Engineer: What surface does this nanobody cover?

Analyst: It lies across a helical stretch and the neighbouring loops of a DNA-binding response regulator from Pseudomonas, a patch that mixes nonpolar side chains with serines and charged residues. Every structure and every effect on binding discussed here is computed, not measured.

Engineer: The target sequence is: MHQSNVSRAAQTHAPIVFIVDDDSVLSGAVASLLKSVGYNTRAFSGPEDMFADPLAGKAQCLVLDVRLQGYSGFDLQQRLTESDNHMPIIFMTGHGDIPMSVRAMKAGAADFLTKPFRSQDLIDAVATAVASHCEFVEKQREIDSLRSRFDCLTPREKQVMGGVVKGLLNKQIAGHLKVSEITVKLHRANMMRKLHARSIADVVRAGHQLELP

The starting nanobody is: QVQLVESGGGLVQAGGSLRLSCAASGSTSSINLMGWYRQAPGKQRELVAAITSGGRTVYADSVKGRFTISRGNAKNTVYLQMNSLSVEDTAVYYCAAGRLDDILQFYYGAGVDYWGQGTQVTVSS

Co-folded model of the target and the binder:
């Protein structure tokens, strides 16, 4: 069995890390290091090549030099934030840029690494950022799936769900909706089945995830 | 404690080849990473190639596909095979060695514990 076949299968599931740095030696060393510990990497000399890449929407971490030719890495952070892109950013920063790097952290950067930094510091920062991003993406997928199931509820089932999330008893929901308690029980059973909820706690959690009033 | 001695430099015509060697002597058991830097007149010293203890290599983009770094098995010796040389490759080439097996520290120079004296490579047009 070819080692390349195993490597390709692993890379199909490997987290994707983008590297933006106009210093090709440094970006090559960063890419080589991250590949050696199991990441799929793409290196770019500037942000426009990064945005043009077919994998731009799938990258799970960006390792970004603060100083790029004619461009600031902080400007790229702002650009990603304005487009609602949640890709975590790890800055590679010089000592003169530390105050701005601290501000970038407050603005949502995942980490910064002060040059010169050790290979292990980079590995640790990327691993943490990718893990946190994977958790974020999984939660977004769960919310999207839940919203799809919620959208399949009838108007009455949505009204009953709202009452359940607020902690109302079936009798109270029935009074608010001006229907019988038996009718509420039927809507509640249908609602729980459509949401794949096995308990009232599941329904309350679903309401909180969907940010229902 | 560790001395690095380069050899193999000289004058070569564009398109030609050279092979640089660097031999480490002294307390060489502490060496884990070796590489080559170069410095053209008026320019900063730059990493050309490095090889880790595990055999991973890194190259500057300007030399990829033309240069090959390799390491002797039982000897603390590193080689740089330089093919398809151009005038832009003219520089003093320095052997470098580090006790830490950390390629990024080596790139920054902080991980270079020992330097050779340098060997001149001159590529004529």
């Amino acid at each position: 069995m070819h080692q390349s076949n195993v490597s390709r299968a692993a890379q199909t599931h490997a987290p994707i890390v983008f590297i933006v740095d106009d210093d090709s030696v440094l970006s090559g060393a960063v890419a080589s290091l991250l590949k050696s510990v199991g990441y799929n990497t793409r290196a770019f000399s500037g942000p426009e090549d990064m945005f043009a890449d077919p994998l731009a929407g799938k990258a799970q971490c960006l390792v970004l030099d603060v100083r790029l030719q004619g461009y600031s890495g902080f400007d790229l952070q702002q650009r990603l934030t304005e487009s609602d892109n949640h890709m975590p950013i790890i800055f590679m920063t010089g000592h003169g840029d530390i105050p701005m790097s601290v501000r970038a952290m407050k603005a949502g950067a995942a980490d910064f690494l002060t040059k010169p930094f050790r290979s292990q510091d980079l590995i640790d920062a990327v691993a943490t950022a990718v893990a946190s991003h994977c958790e974020f993406v999984e939660k977004q997928r769960e919310i999207d799936s839940l919203r799809s199931r919620f959208d399949c509820l009838t108007p009455r089932e949505k009204q009953v769900m709202g009452g359940v999330v607020k902690g109302l008893l079936n009798k109270q929901i029935a009074g608010h909706l001006k229907v019988s308690e038996i009718t509420v029980k039927l809507h509640r059973a249908n609602m729980m089945r459509k949401l794949h909820a096995r308990s009232i706690a599941d329904v309350v959690r679903a309401g909180h995830q969907l940010e229902l009033p | 404690q560790v001395q690095l001695v380069e050899s193999g430099g000289g004058l070569v015509q564009a398109g030609g080849s050279l092979r640089l060697s660097c031999a480490a002597s002294g307390s060489t058991s502490s060496i884990n990473l070796m590489g080559w830097y170069r410095q053209a007149p008026g320019k900063q010293r730059e990493l050309v190639a490095a090889i880790t203890s595990g055999g991973r290599t890194v190259y500057a983009d300007s030399v990829k596909g033309r240069f090959t770094i390799s390491r002797g098995n039982a000897k603390n010796t590193v080689y740089l095979q330089m093919n398809s040389l151009s005038v832009e490759d003219t520089a003093v080439y320095y052997c470098a060695a580090g006790r830490l097996d950390d390629i990024l520290q080596f790139y920054y120079g902080a991980g270079v514990d020992y330097w050779g004296q340098g060997t001149q490579v001159t590529v004529s047009s």

Numbering runs sequentially along each chain, with no antibody scheme. How do the two meet?

Analyst: In the binder's CDR3, D102, L104, Q105, Y107 and Y108 reach target residues between D23 and L33 and between K115 and L122. From CDR2, R56 meets target S36 and V58 meets target A29. Framework residues L47 and D61 rest against target V25 and S24, respectively. This design is the first incumbent, and each mutant is built from and compared with the incumbent of the moment.

Engineer: What does L104W do in CDR3?

Analyst: It ranks far worse. The leucine sits among target A29, L33, F117, S119 and L122, and its backbone hydrogen-bonds to S119. With tryptophan, the binder has no reliable placement, so its new contacts are unknown. The large, rigid indole probably fits poorly into a space that accepts leucine.

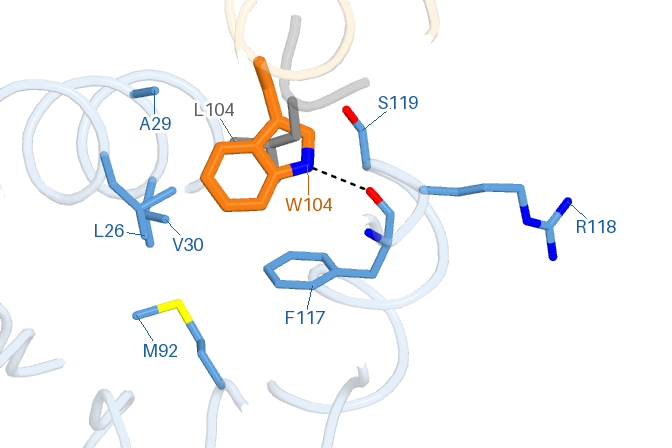
L104W near target A29, F117 and S119, with the old side chain in gray, the new one in orange and target residues in blue. The close-ups each come from a single predicted structure, whose polar contacts are dashed; the text goes by what most predictions agree on, which may be fewer bonds.

Engineer: And a small side chain there, L104A?

Analyst: Far worse too, and the pose is again uncertain. Alanine keeps the backbone that bonds to target S119, but its methyl group cannot span the gap between target L33, F117 and L122. That suggests this space needs filling.

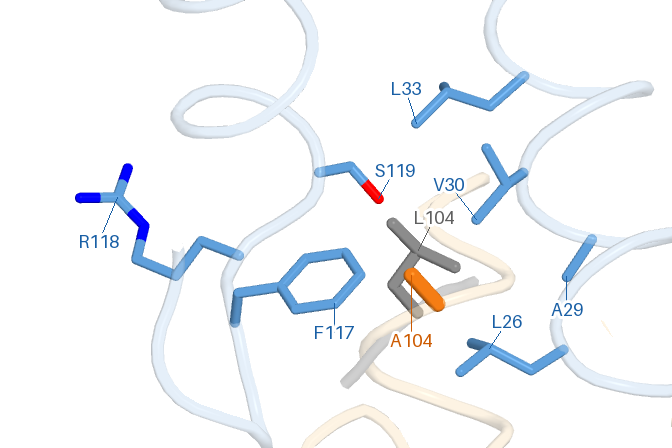
L104A beside target A29, L33, F117 and S119.

Engineer: How does D102S, also in CDR3, fare?

Analyst: This mutant ranks far below the incumbent. The aspartate lies against target R118 and S119 and hydrogen-bonds to both the backbone and side chain of S119. Serine yields no dependable complex. Being shorter and neutral, it likely cannot reproduce those bonds or complement the arginine's positive charge.

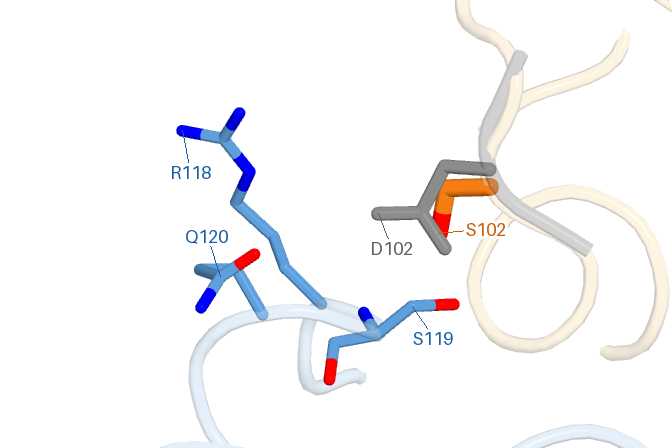
D102S laid onto the earlier design's pose, with target R118, S119 and Q120.

Engineer: What about R56L/T57Y in CDR2?

Analyst: The pair ranks about the same, so the incumbent stays. Where arginine meets target S36, leucine reaches S32, L33 and S36. Binder position 57 goes from grazing target S32 to making a backbone hydrogen bond with it. The contacts don't explain why these additions bring no gain.

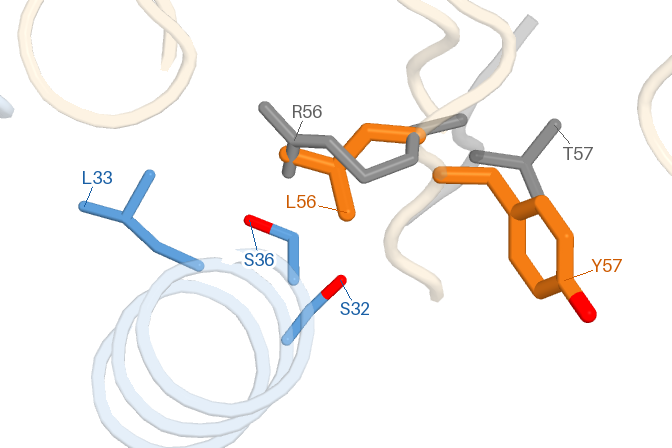
R56L/T57Y alongside target S32, L33 and S36.

Engineer: Where does D102Y land?

Analyst: Far below the incumbent. The carboxylate that bonds to target S119 beside R118 gives way to a bulky, neutral ring, and the binder cannot be placed with confidence. Tyrosine can hydrogen-bond, but its hydroxyl presumably sits too far out to stand in for aspartate.

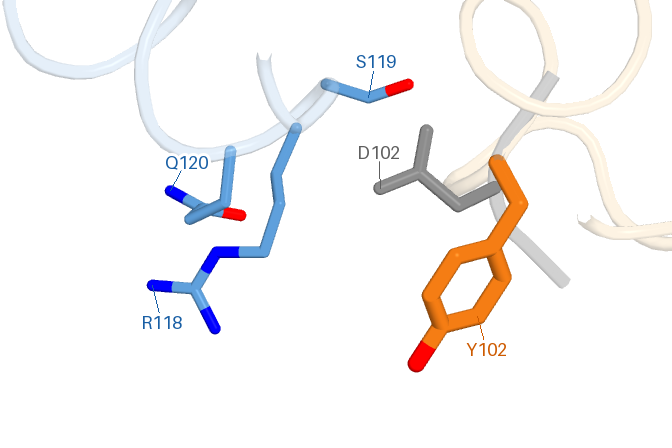
D102Y with target R118, S119 and Q120.

Engineer: What happens with Y108R, further along CDR3?

Analyst: It ranks worse. The tyrosine covers target L26, K115, P116 and F117, while the arginine mutant's pose is unresolved. A ring plausibly suits this largely nonpolar patch better than a flexible, positive side chain, which target K115 may also repel.

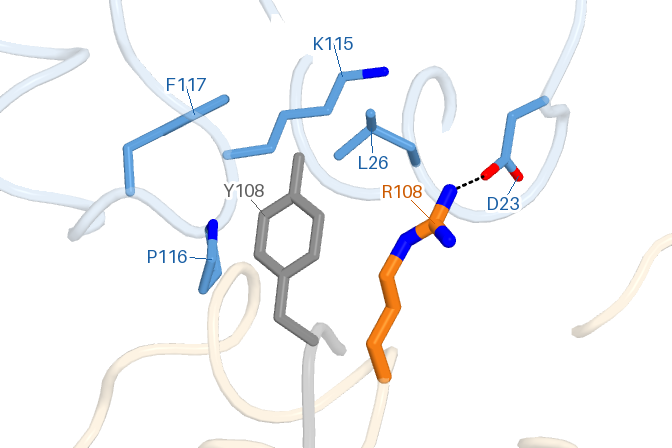
Y108R near target L26, K115, P116 and F117.

Engineer: And D102E/Y107H, both in CDR3?

Analyst: Together they rank worse. In the incumbent, D102 bonds to target S119, and Y107 hydrogen-bonds to target D23 while leaning on V25 and L26. The mutant gives no trustworthy contacts to compare. Glutamate keeps the charge but adds length, and histidine has less reach than tyrosine, so either edit could be responsible.

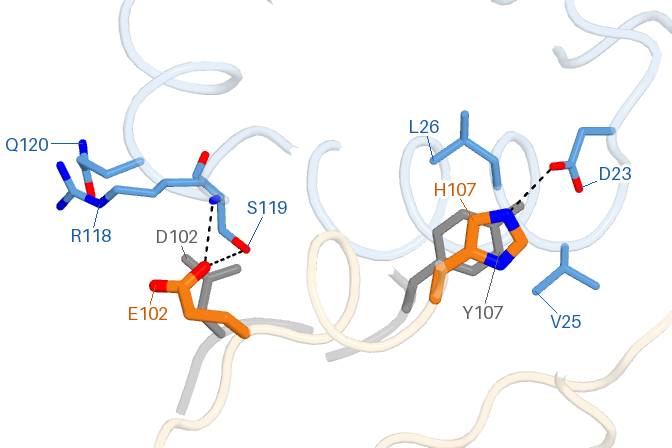
D102E/Y107H with target D23, V25, L26, R118 and S119.

Engineer: How does L104Y compare?

Analyst: Worse than the incumbent, though the drop is smaller than with tryptophan or alanine. Leucine's seat between target A29, L33 and F117 gives way to an uncertain arrangement. A flat ring with a polar tip seems a poor substitute for a branched aliphatic group here.

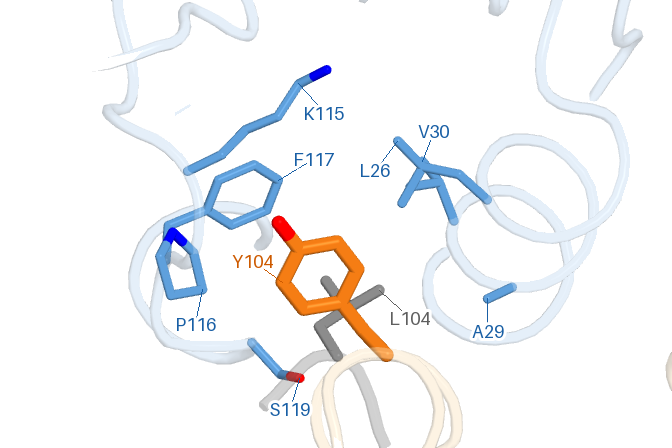
L104Y among target L26, A29, V30 and F117.

Engineer: Back in CDR2, what does R56N do?

Analyst: The ranking hardly moves, and the edit is not kept. Arginine's contact with target S36 is replaced by a faint brush with S32. Elsewhere, binder L47 loses target V25 and binder L104 loses target L122. Those particular contacts appear to be dispensable.

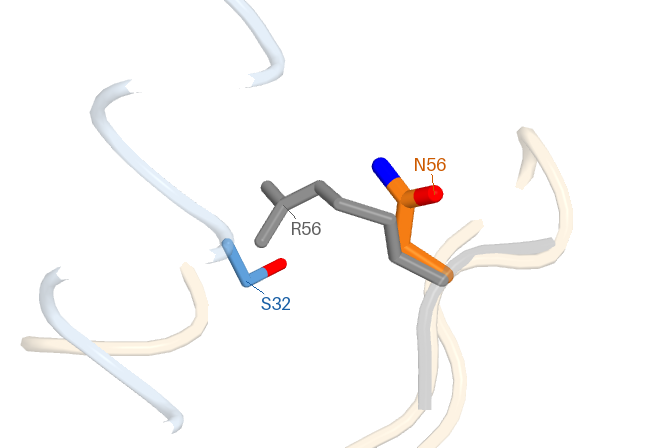
R56N near target S32, with the old binder laid onto the new pose.

Engineer: What comes of I103K in CDR3?

Analyst: A far worse ranking. The isoleucine only skims target S119, and the lysine mutant has no convincing pose, so direct contacts don't account for the loss. Perhaps isoleucine helps shape the loop between binder D102 and L104, or a positive charge is unwelcome there.

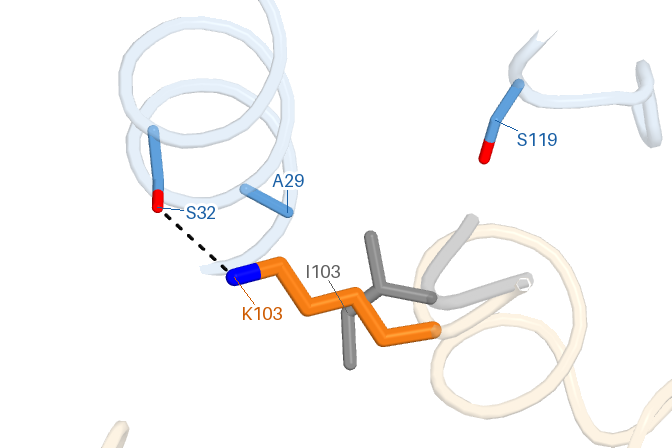
I103K with target A29, S32 and S119.

Engineer: And D102H?

Analyst: It ranks far worse, with no settled binding geometry. Histidine is polar, but its mostly neutral ring probably cannot engage both the backbone and hydroxyl of target S119 as aspartate does. Like serine and tyrosine, it also removes the negative charge next to target R118.

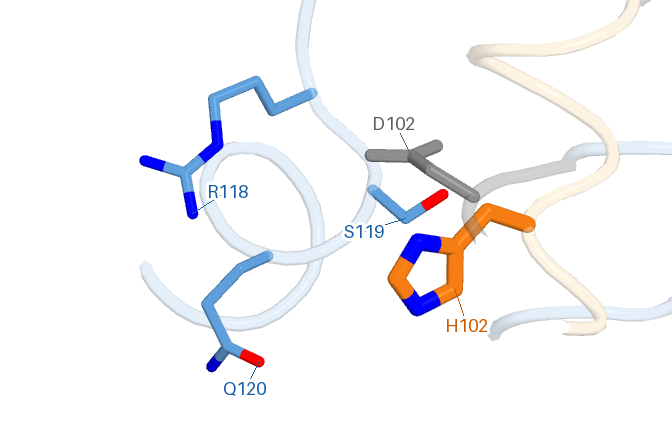
D102H beside target R118, S119 and Q120.

Engineer: How about D102Q/Y107W?

Analyst: That mutant also falls far below the incumbent, and its placement is unclear. Glutamine removes the carboxylate that bonds to target S119, and tryptophan lacks the tyrosine hydroxyl suited to target D23. Both are plausible costs, but the pair doesn't separate them.

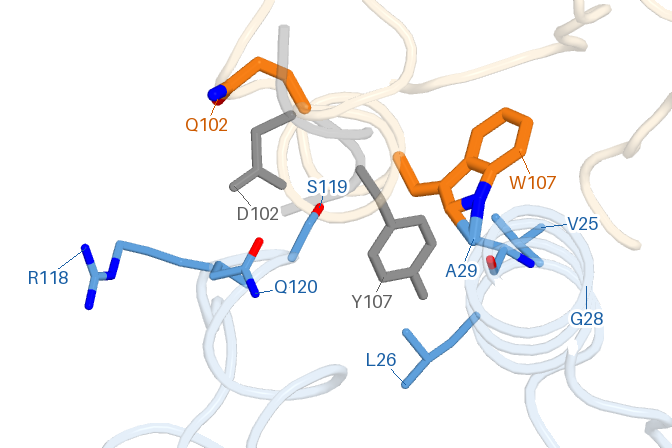
D102Q/Y107W near target V25, L26, R118 and S119.

Engineer: What does Q105M do in CDR3?

Analyst: It ranks better and becomes the incumbent. Glutamine hydrogen-bonds to the backbone of target F117 and rests against R118. Methionine gives up that bond and lies along both residues. A flexible nonpolar chain may gain more from covering this surface than the amide gains from a bond for which water competes.

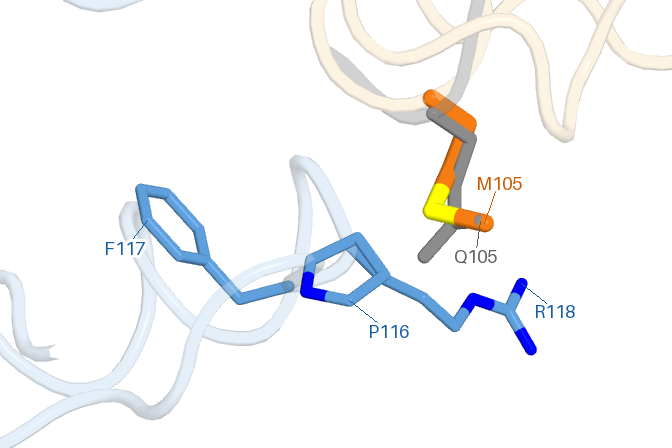
Q105M with target P116, F117 and R118.

Engineer: With M105 in place, how does Y108F fare?

Analyst: Better, and it is carried forward with Q105M. In the incumbent's model, the tyrosine touches only target K115 and P116. Phenylalanine also reaches L26 and F117, as tyrosine does in the starting design, and binder A110 gains contact with target P116. Dropping the hydroxyl may let the ring settle without burying a polar group.

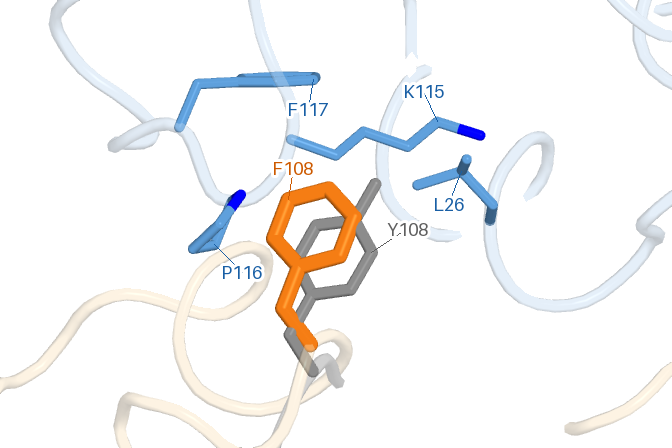
Y108F beside target L26, K115, P116 and F117.

Engineer: What about R56H on that background?

Analyst: It ranks level with the incumbent and is left behind. Here the arginine makes only glancing contact with target S32 and S36, while histidine hydrogen-bonds to S32. A bond at this edge of the interface may be worth little more than the bonds to water it replaces.

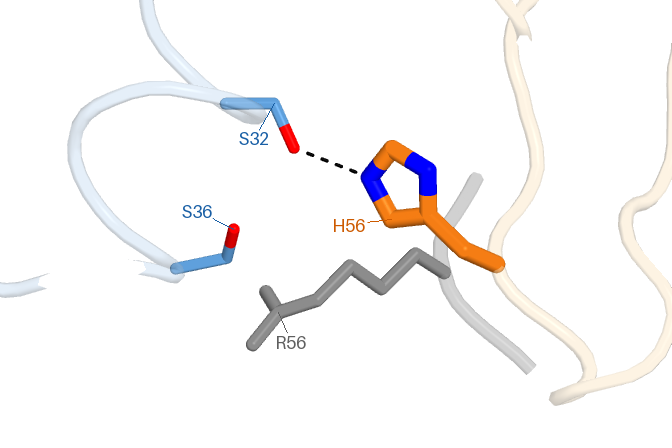
R56H alongside target S32 and S36.

Engineer: And L104H?

Analyst: The ranking is far worse. The incumbent's leucine is surrounded by target A29, V30, L33, F117, S119 and L122, whereas histidine leaves the complex poorly defined. Burying a polar ring among mostly hydrocarbon neighbours is likely costly.

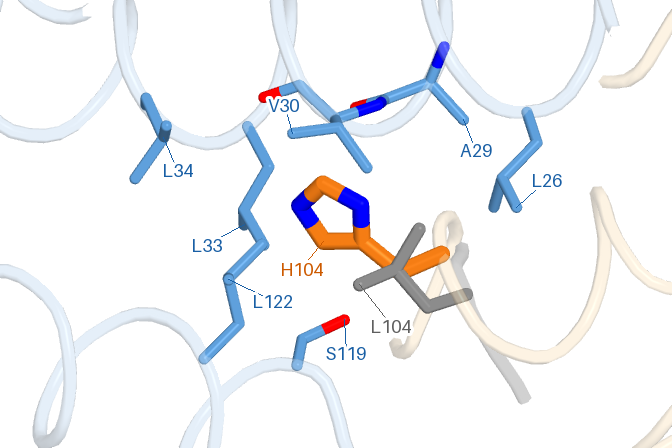
L104H laid onto the earlier design's pose, with target A29, V30, L33 and L122.

Engineer: How does L100K/A110P in CDR3 turn out?

Analyst: It ranks better, so both edits join the incumbent. Binder position 100 has no consistent contact with the target as either leucine or lysine, and position 110 meets target P116 before and after. The contacts therefore don't explain the gain. Proline might stiffen the loop, and lysine might suit a solvent-facing site, but neither edit can be credited alone.

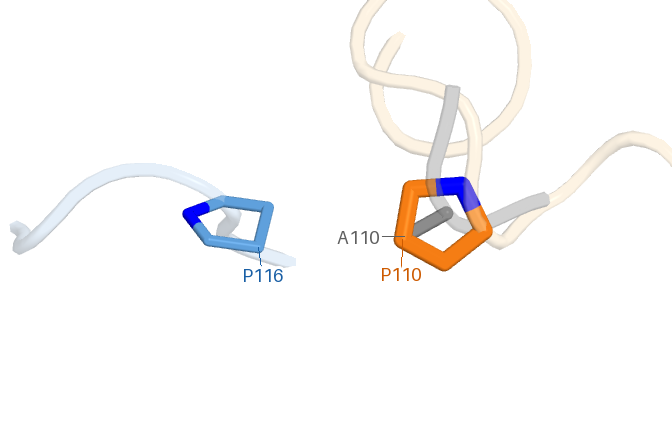
A110P next to target P116.

Engineer: What does Y107V/F108Y give?

Analyst: A worse ranking, so the incumbent holds. Binder Y107 bonds to target D23 and lies over V25 and L26, but valine loses the bond and only brushes V25 and A29. At binder position 108, tyrosine keeps target L26, K115 and P116 but loses F117. That edit reverses an earlier gain, so the loss cannot be assigned to valine alone.

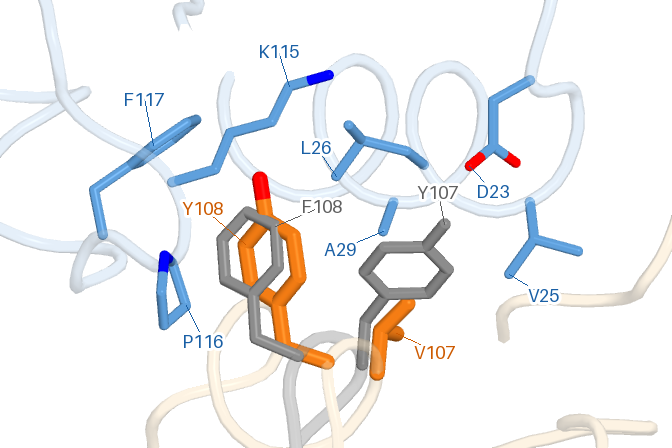
Y107V/F108Y with target D23, V25, L26, P116 and F117.

Engineer: Which design is best overall?

Analyst: The one carrying L100K/Q105M/Y108F/A110P. It ranks far better than the start, and its predicted interface is moderately confident. Its sequence is: QVQLVESGGGLVQAGGSLRLSCAASGSTSSINLMGWYRQAPGKQRELVAAITSGGRTVYADSVKGRFTISRGNAKNTVYLQMNSLSVEDTAVYYCAAGRKDDILMFYFGPGVDYWGQGTQVTVSS

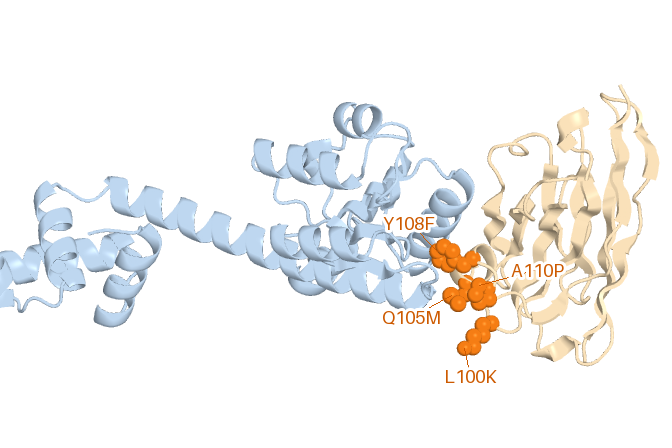
The whole final complex, with the target in pale blue, the binder in pale orange and the side chains that differ from the start as orange spheres.

Engineer: So what does this target want from a binder?

Analyst: The predictions favor an interface carried by CDR3. They prefer aspartate at binder position 102, bonding to target S119 beside R118, and leucine at 104, filling the space between the target's helix and F117. Along target K115 to R118 they favor nonpolar cover from binder M105 and F108. Isoleucine at 103 is worth keeping despite its slight contact. So is tyrosine at 107, which bonds to target D23, though the evidence for it comes only from paired edits. Binder K100 and P110 are likewise supported only as a pair.

For predicted binding, avoid serine or a ring at binder position 102, alanine or a ring at 104, lysine at 103 and arginine at 108. Binder position 56 tolerates varied chemistry, but extra contacts from there to target S32 and its neighbours bring no predicted benefit.